The starting design is a 119-residue nanobody that sits against the glycine cleavage system transcriptional repressor, with CDR3 lying across the target's strands and CDR2 beside a helix. All structures and binding effects described here are predicted by a model, and none has been measured.

Target sequence: MSTPTVREQFLVISALGANPMELTNVLCRASHENRCAVVTSRLTRHGECSALILEISGSWDALARLEGSLPSLAKKHAFTVNVVRSAALENRPQALPYVAYVSSAYRSDIINELCQFFMDHNVELENLTCDTYQAPQTGGTMLNATFTVTLPAGVQISWLRDQFLDFADALNLDALIEPWRPQNPM

Starting nanobody: QVQLVETGGGLVQPGGSLRLSCAASGFIDDRLGAGWARQVPGKGLEWVSRIRPDGKLKYQDSVKGRFTISRDNAKSTVYLQMNSLKPEDTAVYYCAKAILVDGKLYALWGQGTQVTVSS

A model of the two together, with the target as the first chain:
Amino acid sequence: MSTPTVREQFLVISALGANPMELTNVLCRASHENRCAVVTSRLTRHGECSALILEISGSWDALARLEGSLPSLAKKHAFTVNVVRSAALENRPQALPYVAYVSSAYRSDIINELCQFFMDHNVELENLTCDTYQAPQTGGTMLNATFTVTLPAGVQISWLRDQFLDFADALNLDALIEPWRPQNPM
Amino acid sequence: QVQLVETGGGLVQPGGSLRLSCAASGFIDDRLGAGWARQVPGKGLEWVSRIRPDGKLKYQDSVKGRFTISRDNAKSTVYLQMNSLKPEDTAVYYCAKAILVDGKLYALWGQGTQVTVSS
């Protein structure tokens, strides 16, 4: 028996700070103290700076209190913070998640070219990671990128794969696209 | 750690042939791409030939009809047969194989083998 769909409310918080443990502790404690729940978190270190993205759920009033506390916390603990309200996506037709992998010699336009390819095919981006690495035998810096994507309804993966591999050939990229597989919980 | 070892380079006269081999020291996922690139003196690295994950073979226009890429999956080895060699083919040739490590695609490169085409 189905229940009526209710749009849940979320805060998306982005923060930049020098101390990753302090940044995480402060923001997650503020969430707990305001009776909110951390739904997802991602922390990345970049030199002397750390970036933290949080998705936080709670009642409308709890989220408002948390949001209101952020400017003072940011000043006190010397970090920058941005926050937006977001709604969960409504139920939609079953989408097929895929992972596209890319590797090539570094070029500054590779990510935007790949994004344009996916946009042209109405492919939605769920997650992107990108790293550079050194391959000194071949002339230096290499790029890899991993796109987690959702195909639009009615698109055949074999068709999209052919288009993607042809696109990658034109850009001299090593590329693969395959179904997404969830990690086993441990 | 898997290593790629190229062999088969050397000095050859114009019109001659060489066969390059690239053997992996361990497991390589044969679903992933493999190929050859070269470093021409005074120029950057350029791709020469590749085997796509779907099995299609690709060649740079300047080598089409003269070079043939192949592989022997039982030996984890990729080959480049180079016929009708020209002085313009003089370069260090590198083998590359794609690998997945922790959900990221990398190009694993060999040390390179010198090919010199001269009278």

Numbering is sequential along each chain and follows no antibody scheme. In CDR3, Leu105 rests on target Tyr101, Val102, Ser103 and Asp174, while the backbones of Gly103 and Ala107 hydrogen-bond to target Thr146 and Tyr133, respectively. CDR2 presents Arg50, Arg52 and Lys58 to an acidic patch formed by target Asp166, Asp169 and Asp174. CDR1 reaches target Leu176 and Glu178, and the framework meets target loop residues Gln137, Thr138 and Asn172. Each mutant is built on and compared with the current lead, initially this design, and a mutation is carried forward only where stated.

Y106G removes the side chain of binder Tyr106, a CDR3 residue that lies against target Tyr133. If this mutation is made, the nanobody is predicted to bind worse. The mutant cannot be placed on the target with confidence, so loss of the packing between the rings is only a plausible explanation.

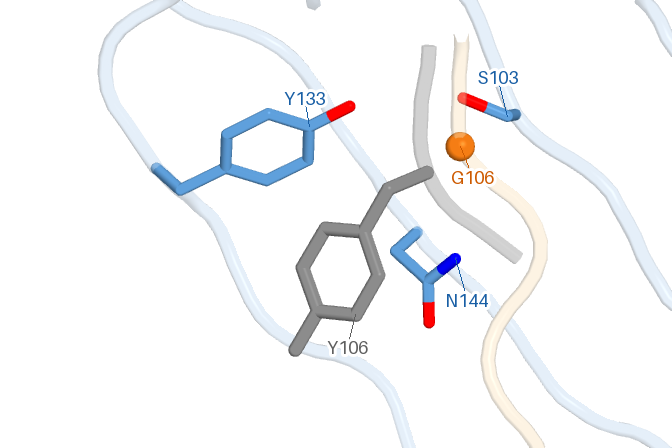
Y106G near target Ser103, Tyr133 and Asn144, with the old side chain in gray, the new residue in orange and target residues in blue. Each close-up shows one of several predicted models, with close polar atoms joined by dashes; some don't hold up in repeat predictions, and the text doesn't count them.

L100F puts an aromatic ring in place of binder Leu100, which contacts target Tyr101 from CDR3. The prediction for this mutant is that it binds about as well as the current lead. Phe100 keeps that contact and reaches target Leu176, but binder Gly103 loses its backbone hydrogen bond to target Thr146. The gain and loss may cancel.

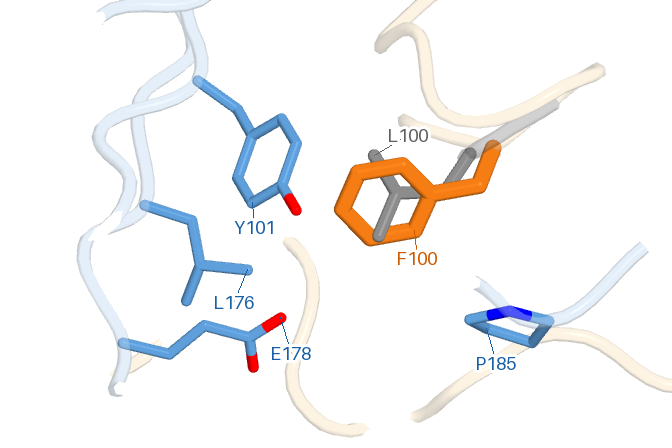
L100F with target Tyr101, Leu176, Glu178 and Pro185.

R52H alters binder Arg52 in CDR2, which touches Leu165 and forms salt bridges with Asp166 and Asp169 on the target helix. Carrying R52H, the nanobody forms an interaction predicted to match that of the current lead. His52 rests against Asp169 and hydrogen-bonds to it. Nearby, binder Pro53 and Asp54 lose their packing, Asp54 leaves the like-charged target Asp162, and binder Arg31, Lys58 and Ala98 gain contacts. This rearrangement may offset the missing salt bridges.

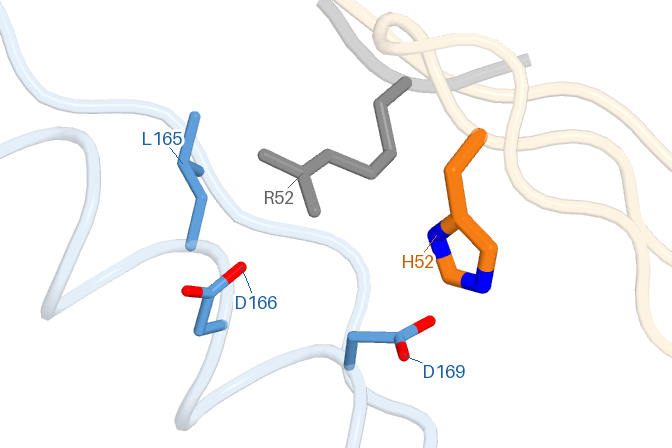
R52H beside target Leu165, Asp166 and Asp169.

Y106R exchanges the binder ring that lies on target Tyr133 for a long, positively charged side chain. Engineered into the current lead, the mutation is expected to loosen binding. Arg106 still contacts Tyr133, so the contacts alone do not explain the decline. A flexible arginine may be a poorer partner for this tyrosine than another aromatic ring.

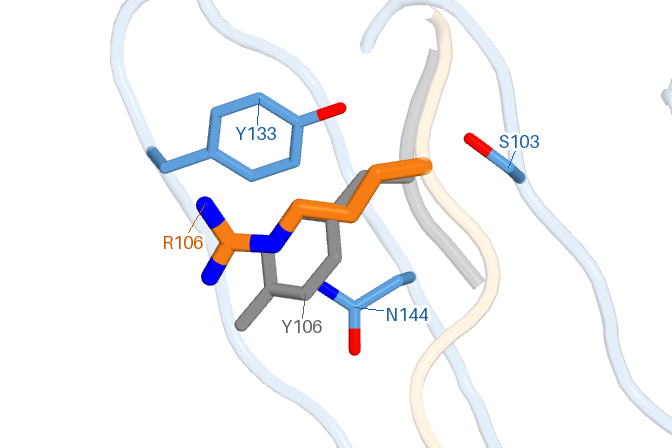
Y106R with target Ser103, Tyr133 and Asn144.

K104L removes the charge of binder Lys104, which forms a salt bridge from CDR3 to target Asp131. Predicted engagement of the target persists essentially unchanged. Leu104 leans on target Asn144 instead, suggesting that the salt bridge either contributes little or can be traded for packing.

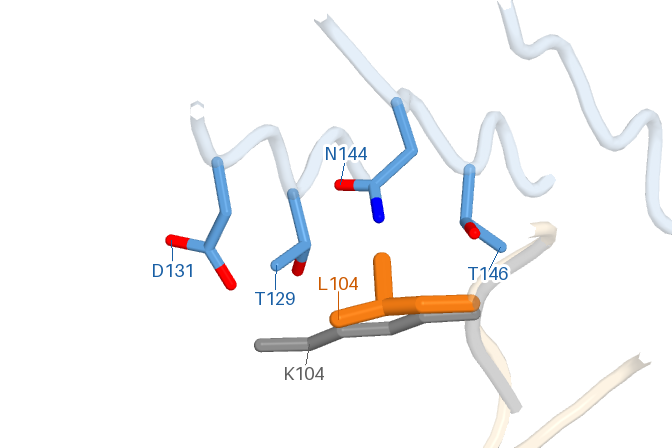
K104L among target Thr129, Asp131, Asn144 and Thr146.

L100K introduces a positive charge where binder Leu100 meets target Tyr101. If this mutation is made, the nanobody is expected to bind about equally well. Lys100 stays against Tyr101 and pairs with target Glu178, while binder Arg31 loses its own salt bridge to that glutamate. One charge pair appears simply to replace another.

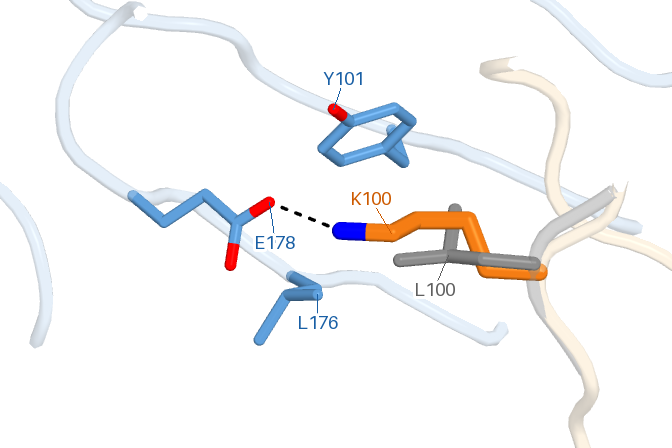
L100K near target Tyr101, Leu176 and Glu178.

L100V shortens the same binder leucine, the partner of target Tyr101, and moves its branch point next to the backbone. For this mutant, the prediction is weaker binding. No reliable bound arrangement emerges. Since leucine, phenylalanine and lysine all reach Tyr101, valine may be too short, or its branching may disturb the loop.

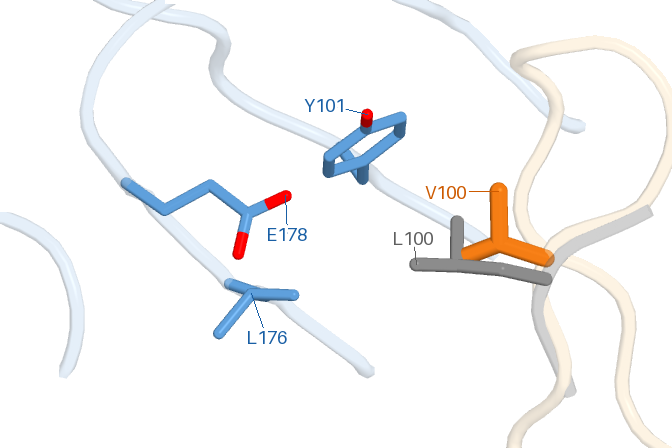
L100V near target Tyr101, Leu176 and Glu178.

L105M gives a longer, unbranched side chain to binder position 105, where leucine sits on target Tyr101, Val102, Ser103 and Asp174. Carrying L105M, the nanobody forms an interaction predicted to be stronger than that of the current lead. Met105 retains these contacts, extends to target Ala175 and makes a backbone hydrogen bond to target Asn144. Its flexibility probably lets both side chain and backbone settle more closely on the strands. L105M is carried forward.

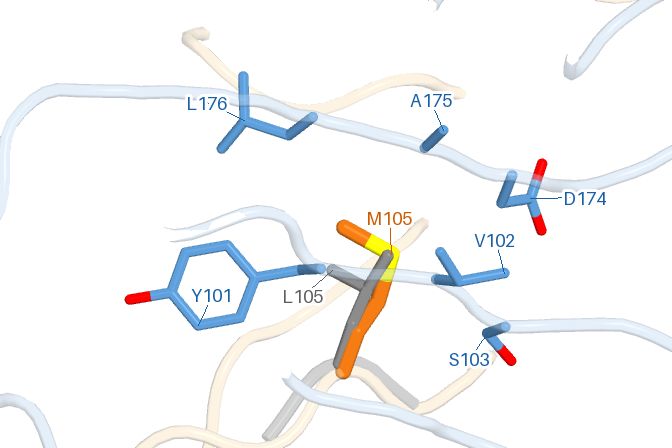
L105M among target Tyr101, Val102, Ser103, Asp174, Ala175 and Leu176.

K104T substitutes a small polar residue for binder Lys104, the salt-bridge partner of target Asp131. Introduced into the current lead, the mutation is predicted to preserve binding. Thr104 touches target Asn144, and binder Met105 loses its hydrogen bond to that residue, while binder Trp47 and Arg50 gain contacts with target Asn172. As with leucine, the charge at this position seems dispensable.

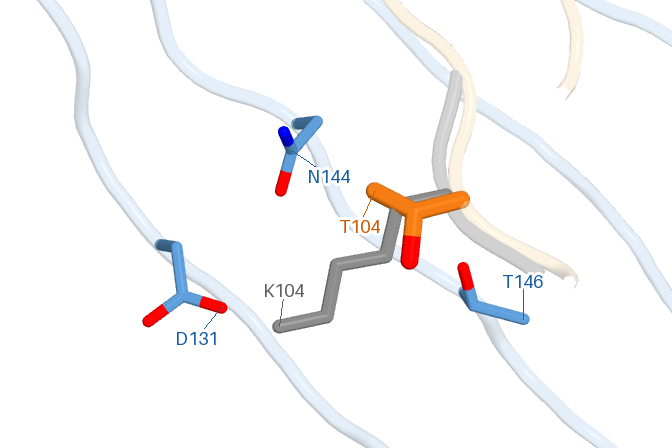
K104T with target Asp131, Asn144 and Thr146.

A98P places proline near the start of CDR3, where binder Ala98 has no consistent contact with the target. Predicted engagement of the target intensifies. Pro98 presses against target Asp174, and in the framework Trp47 gains packing and a hydrogen bond with target Asn172 while Tyr94 meets target Thr138. Proline restricts backbone rotation, so it may hold the loop in a favorable shape as well as adding contact surface. The current lead becomes A98P+L105M.

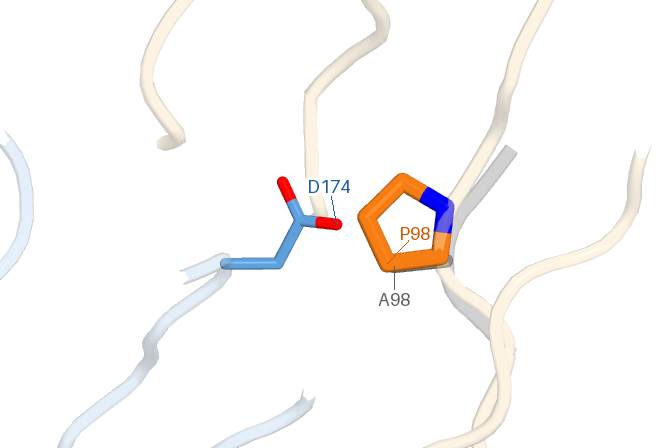
A98P beside target Asp174.

M105L restores leucine at binder position 105, where methionine contacts target Tyr101, Val102, Ser103, Asp174 and Ala175 and bonds through its backbone to Asn144. If this reversion is made, the nanobody is predicted to bind worse. The Ala175 contact and the Asn144 bond disappear, and a new backbone hydrogen bond from binder Trp109 to target Gln137 apparently fails to compensate. Methionine thus seems to keep its advantage alongside Pro98.

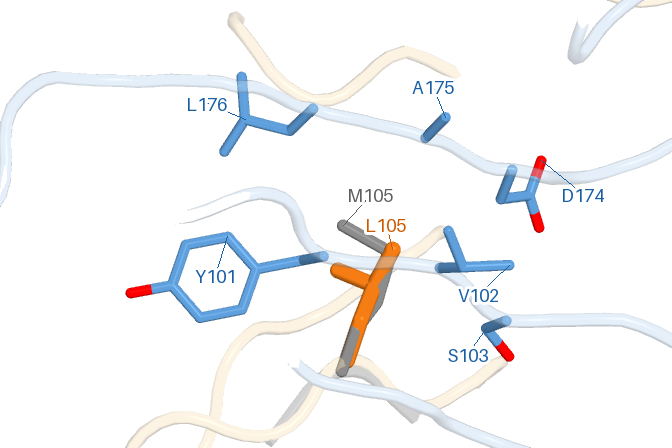
M105L among target Tyr101, Val102, Ser103, Asp174, Ala175 and Leu176.

D54L replaces binder Asp54 in CDR2, which touches target Leu165 and lies close to the like charge of target Asp162. The computed result for this mutant is poorer binding. Leu54 only grazes target Arg161, Asp162 and Leu165, although binder Arg50 and Arg52 gain hydrogen bonds to the target backbone and binder Lys56 pairs with target Asp166. These contacts do not readily explain the outcome. Aspartate may support the CDR2 turn, whereas leucine finds little surface to bury against.

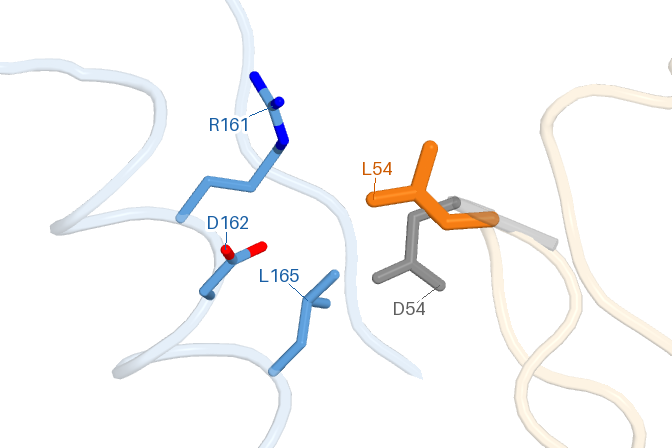
D54L near target Arg161, Asp162 and Leu165.

L32G strips the side chain from binder Leu32, which rests on target Leu176 from CDR1. With L32G, the nanobody forms an interaction of about the same predicted strength as the current lead's. Gly32 makes no lasting contact, binder Trp47 parts from target Asn172, and binder Tyr94 loses a hydrogen bond to the backbone of target Gln137. These interactions appear to carry little weight.

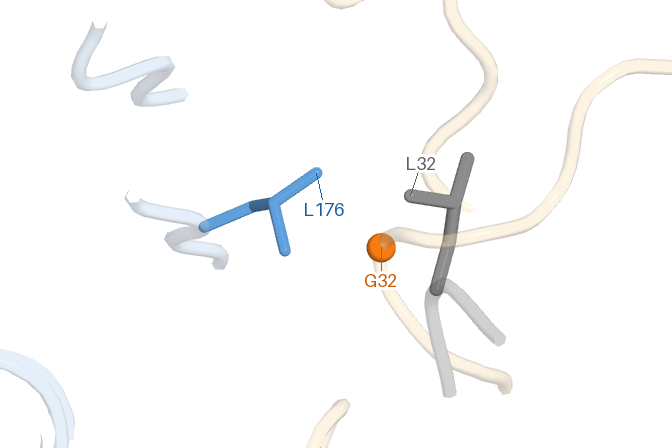
L32G beside target Leu176.

R50S shortens binder Arg50 in CDR2, which lies against target Asn172 and forms a salt bridge with target Asp174. Built into the current lead, the mutation loosens predicted binding. Ser50 has no stable partner on the target, and the Trp47 contacts and Tyr94 hydrogen bond are lost as well. Because L32G tolerates those same framework losses, the missing arginine contacts are the likelier cause.

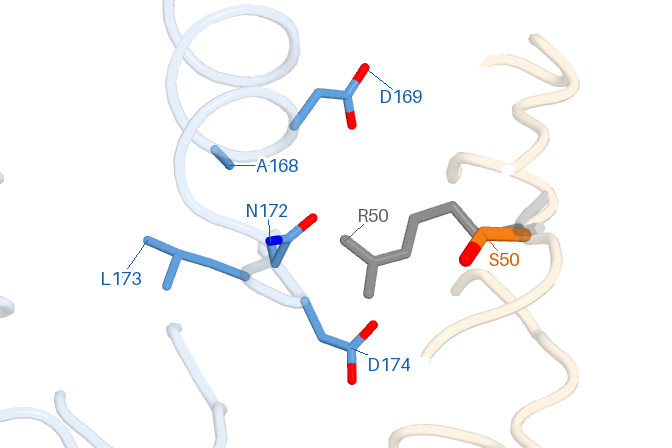
R50S with target Ala168, Asp169, Asn172, Leu173 and Asp174.

R50N puts a neutral amide in place of the same binder arginine that contacts target Asn172 and Asp174. Modelled engagement of the target wanes. Asn50 likewise fails to hold a contact, and the same framework interactions drop away. Polarity alone seems insufficient here, as pairing with Asp174 probably takes both length and positive charge.

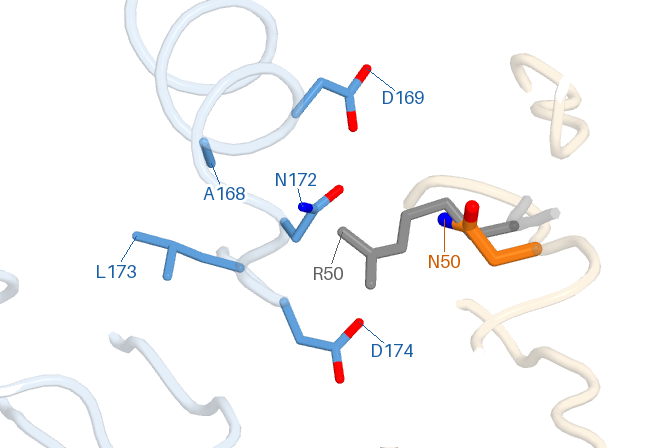
R50N with target Ala168, Asp169, Asn172, Leu173 and Asp174.

M105F sets a rigid ring where binder Met105 lies across target Tyr101, Val102, Ser103, Asp174 and Ala175. The prediction for this mutant is that it binds far worse. Phe105 keeps all these contacts and the backbone hydrogen bond to target Asn144, and even adds target Leu176, so lost contacts cannot account for the drop. The ring may be too bulky to fit without strain.

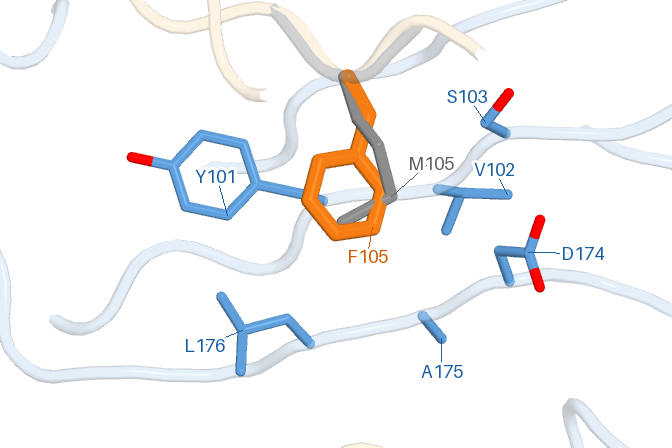
M105F among target Tyr101, Val102, Ser103, Asp174, Ala175 and Leu176.

K58S trades binder Lys58 in CDR2 for serine; in the current lead, the lysine leans on target Asp169 without forming a salt bridge. Carrying K58S, the nanobody forms an interaction expected to be stronger than the current lead's. Ser58 hydrogen-bonds to Asp169, while binder Trp47 gives up its hydrogen bond to target Asn172. A short hydroxyl side chain may engage the carboxylate at less cost in mobility than a long lysine. The current lead becomes K58S+A98P+L105M.

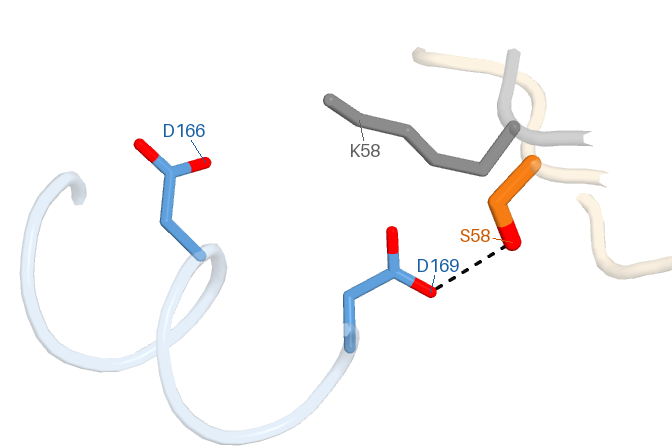
K58S beside target Asp166 and Asp169.

M105L, now in the presence of Ser58, replaces the binder methionine that contacts target Tyr101, Val102, Ser103 and Asp174 and hydrogen-bonds to Asn144. Engineered into the current lead, the mutation is predicted to weaken binding. Leu105 has the same packing partners but lacks the backbone hydrogen bond. Neither residue reaches target Ala175 here, which points to backbone placement against Asn144 as the more consistent part of methionine's advantage over leucine.

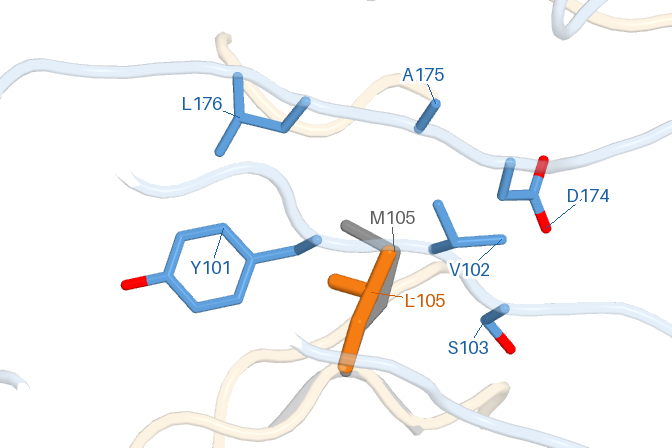
M105L with target Tyr101, Val102, Ser103, Asp174, Ala175 and Leu176.

The best design overall is K58S+A98P+L105M. It is predicted to bind far better than the starting nanobody, and its interface is modelled with confidence.

Final nanobody: QVQLVETGGGLVQPGGSLRLSCAASGFIDDRLGAGWARQVPGKGLEWVSRIRPDGKLSYQDSVKGRFTISRDNAKSTVYLQMNSLKPEDTAVYYCAKPILVDGKMYALWGQGTQVTVSS

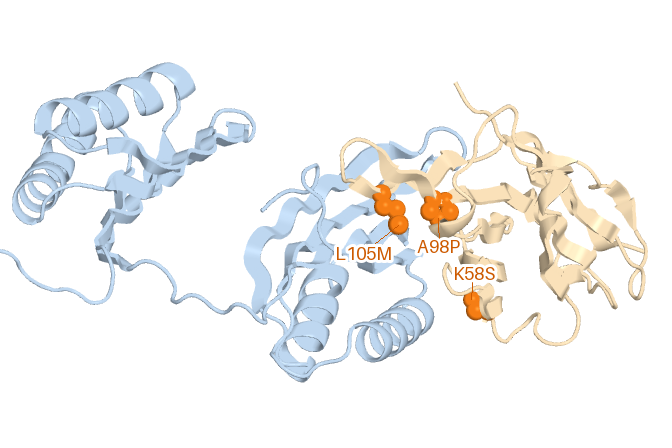
The final complex, with the target in pale blue, the nanobody in pale orange and the side chains introduced by K58S+A98P+L105M as orange spheres.

On the target's strands, the predictions favor a closely fitted CDR3. Binder position 105 does best with flexible methionine over target Tyr101, Val102, Ser103 and Asp174, its backbone bonded to Asn144. Proline is favored at binder position 98, tyrosine at 106 against target Tyr133, and a side chain at 100 long enough to reach target Tyr101. At the acidic patch, the predictions favor a long, positive arginine at binder position 50 for target Asp174, a small hydrogen-bonding serine at 58 for target Asp169, and aspartate over leucine at 54.

Binder positions 32, 52 and 104 tolerate the replacements tried, so not every salt bridge or hydrophobic contact appears essential. The predictions argue against glycine or arginine at 106, valine at 100, short neutral residues at 50, leucine at 54 or 105 and, most strongly, phenylalanine at 105, where fit seems to matter more than added contact.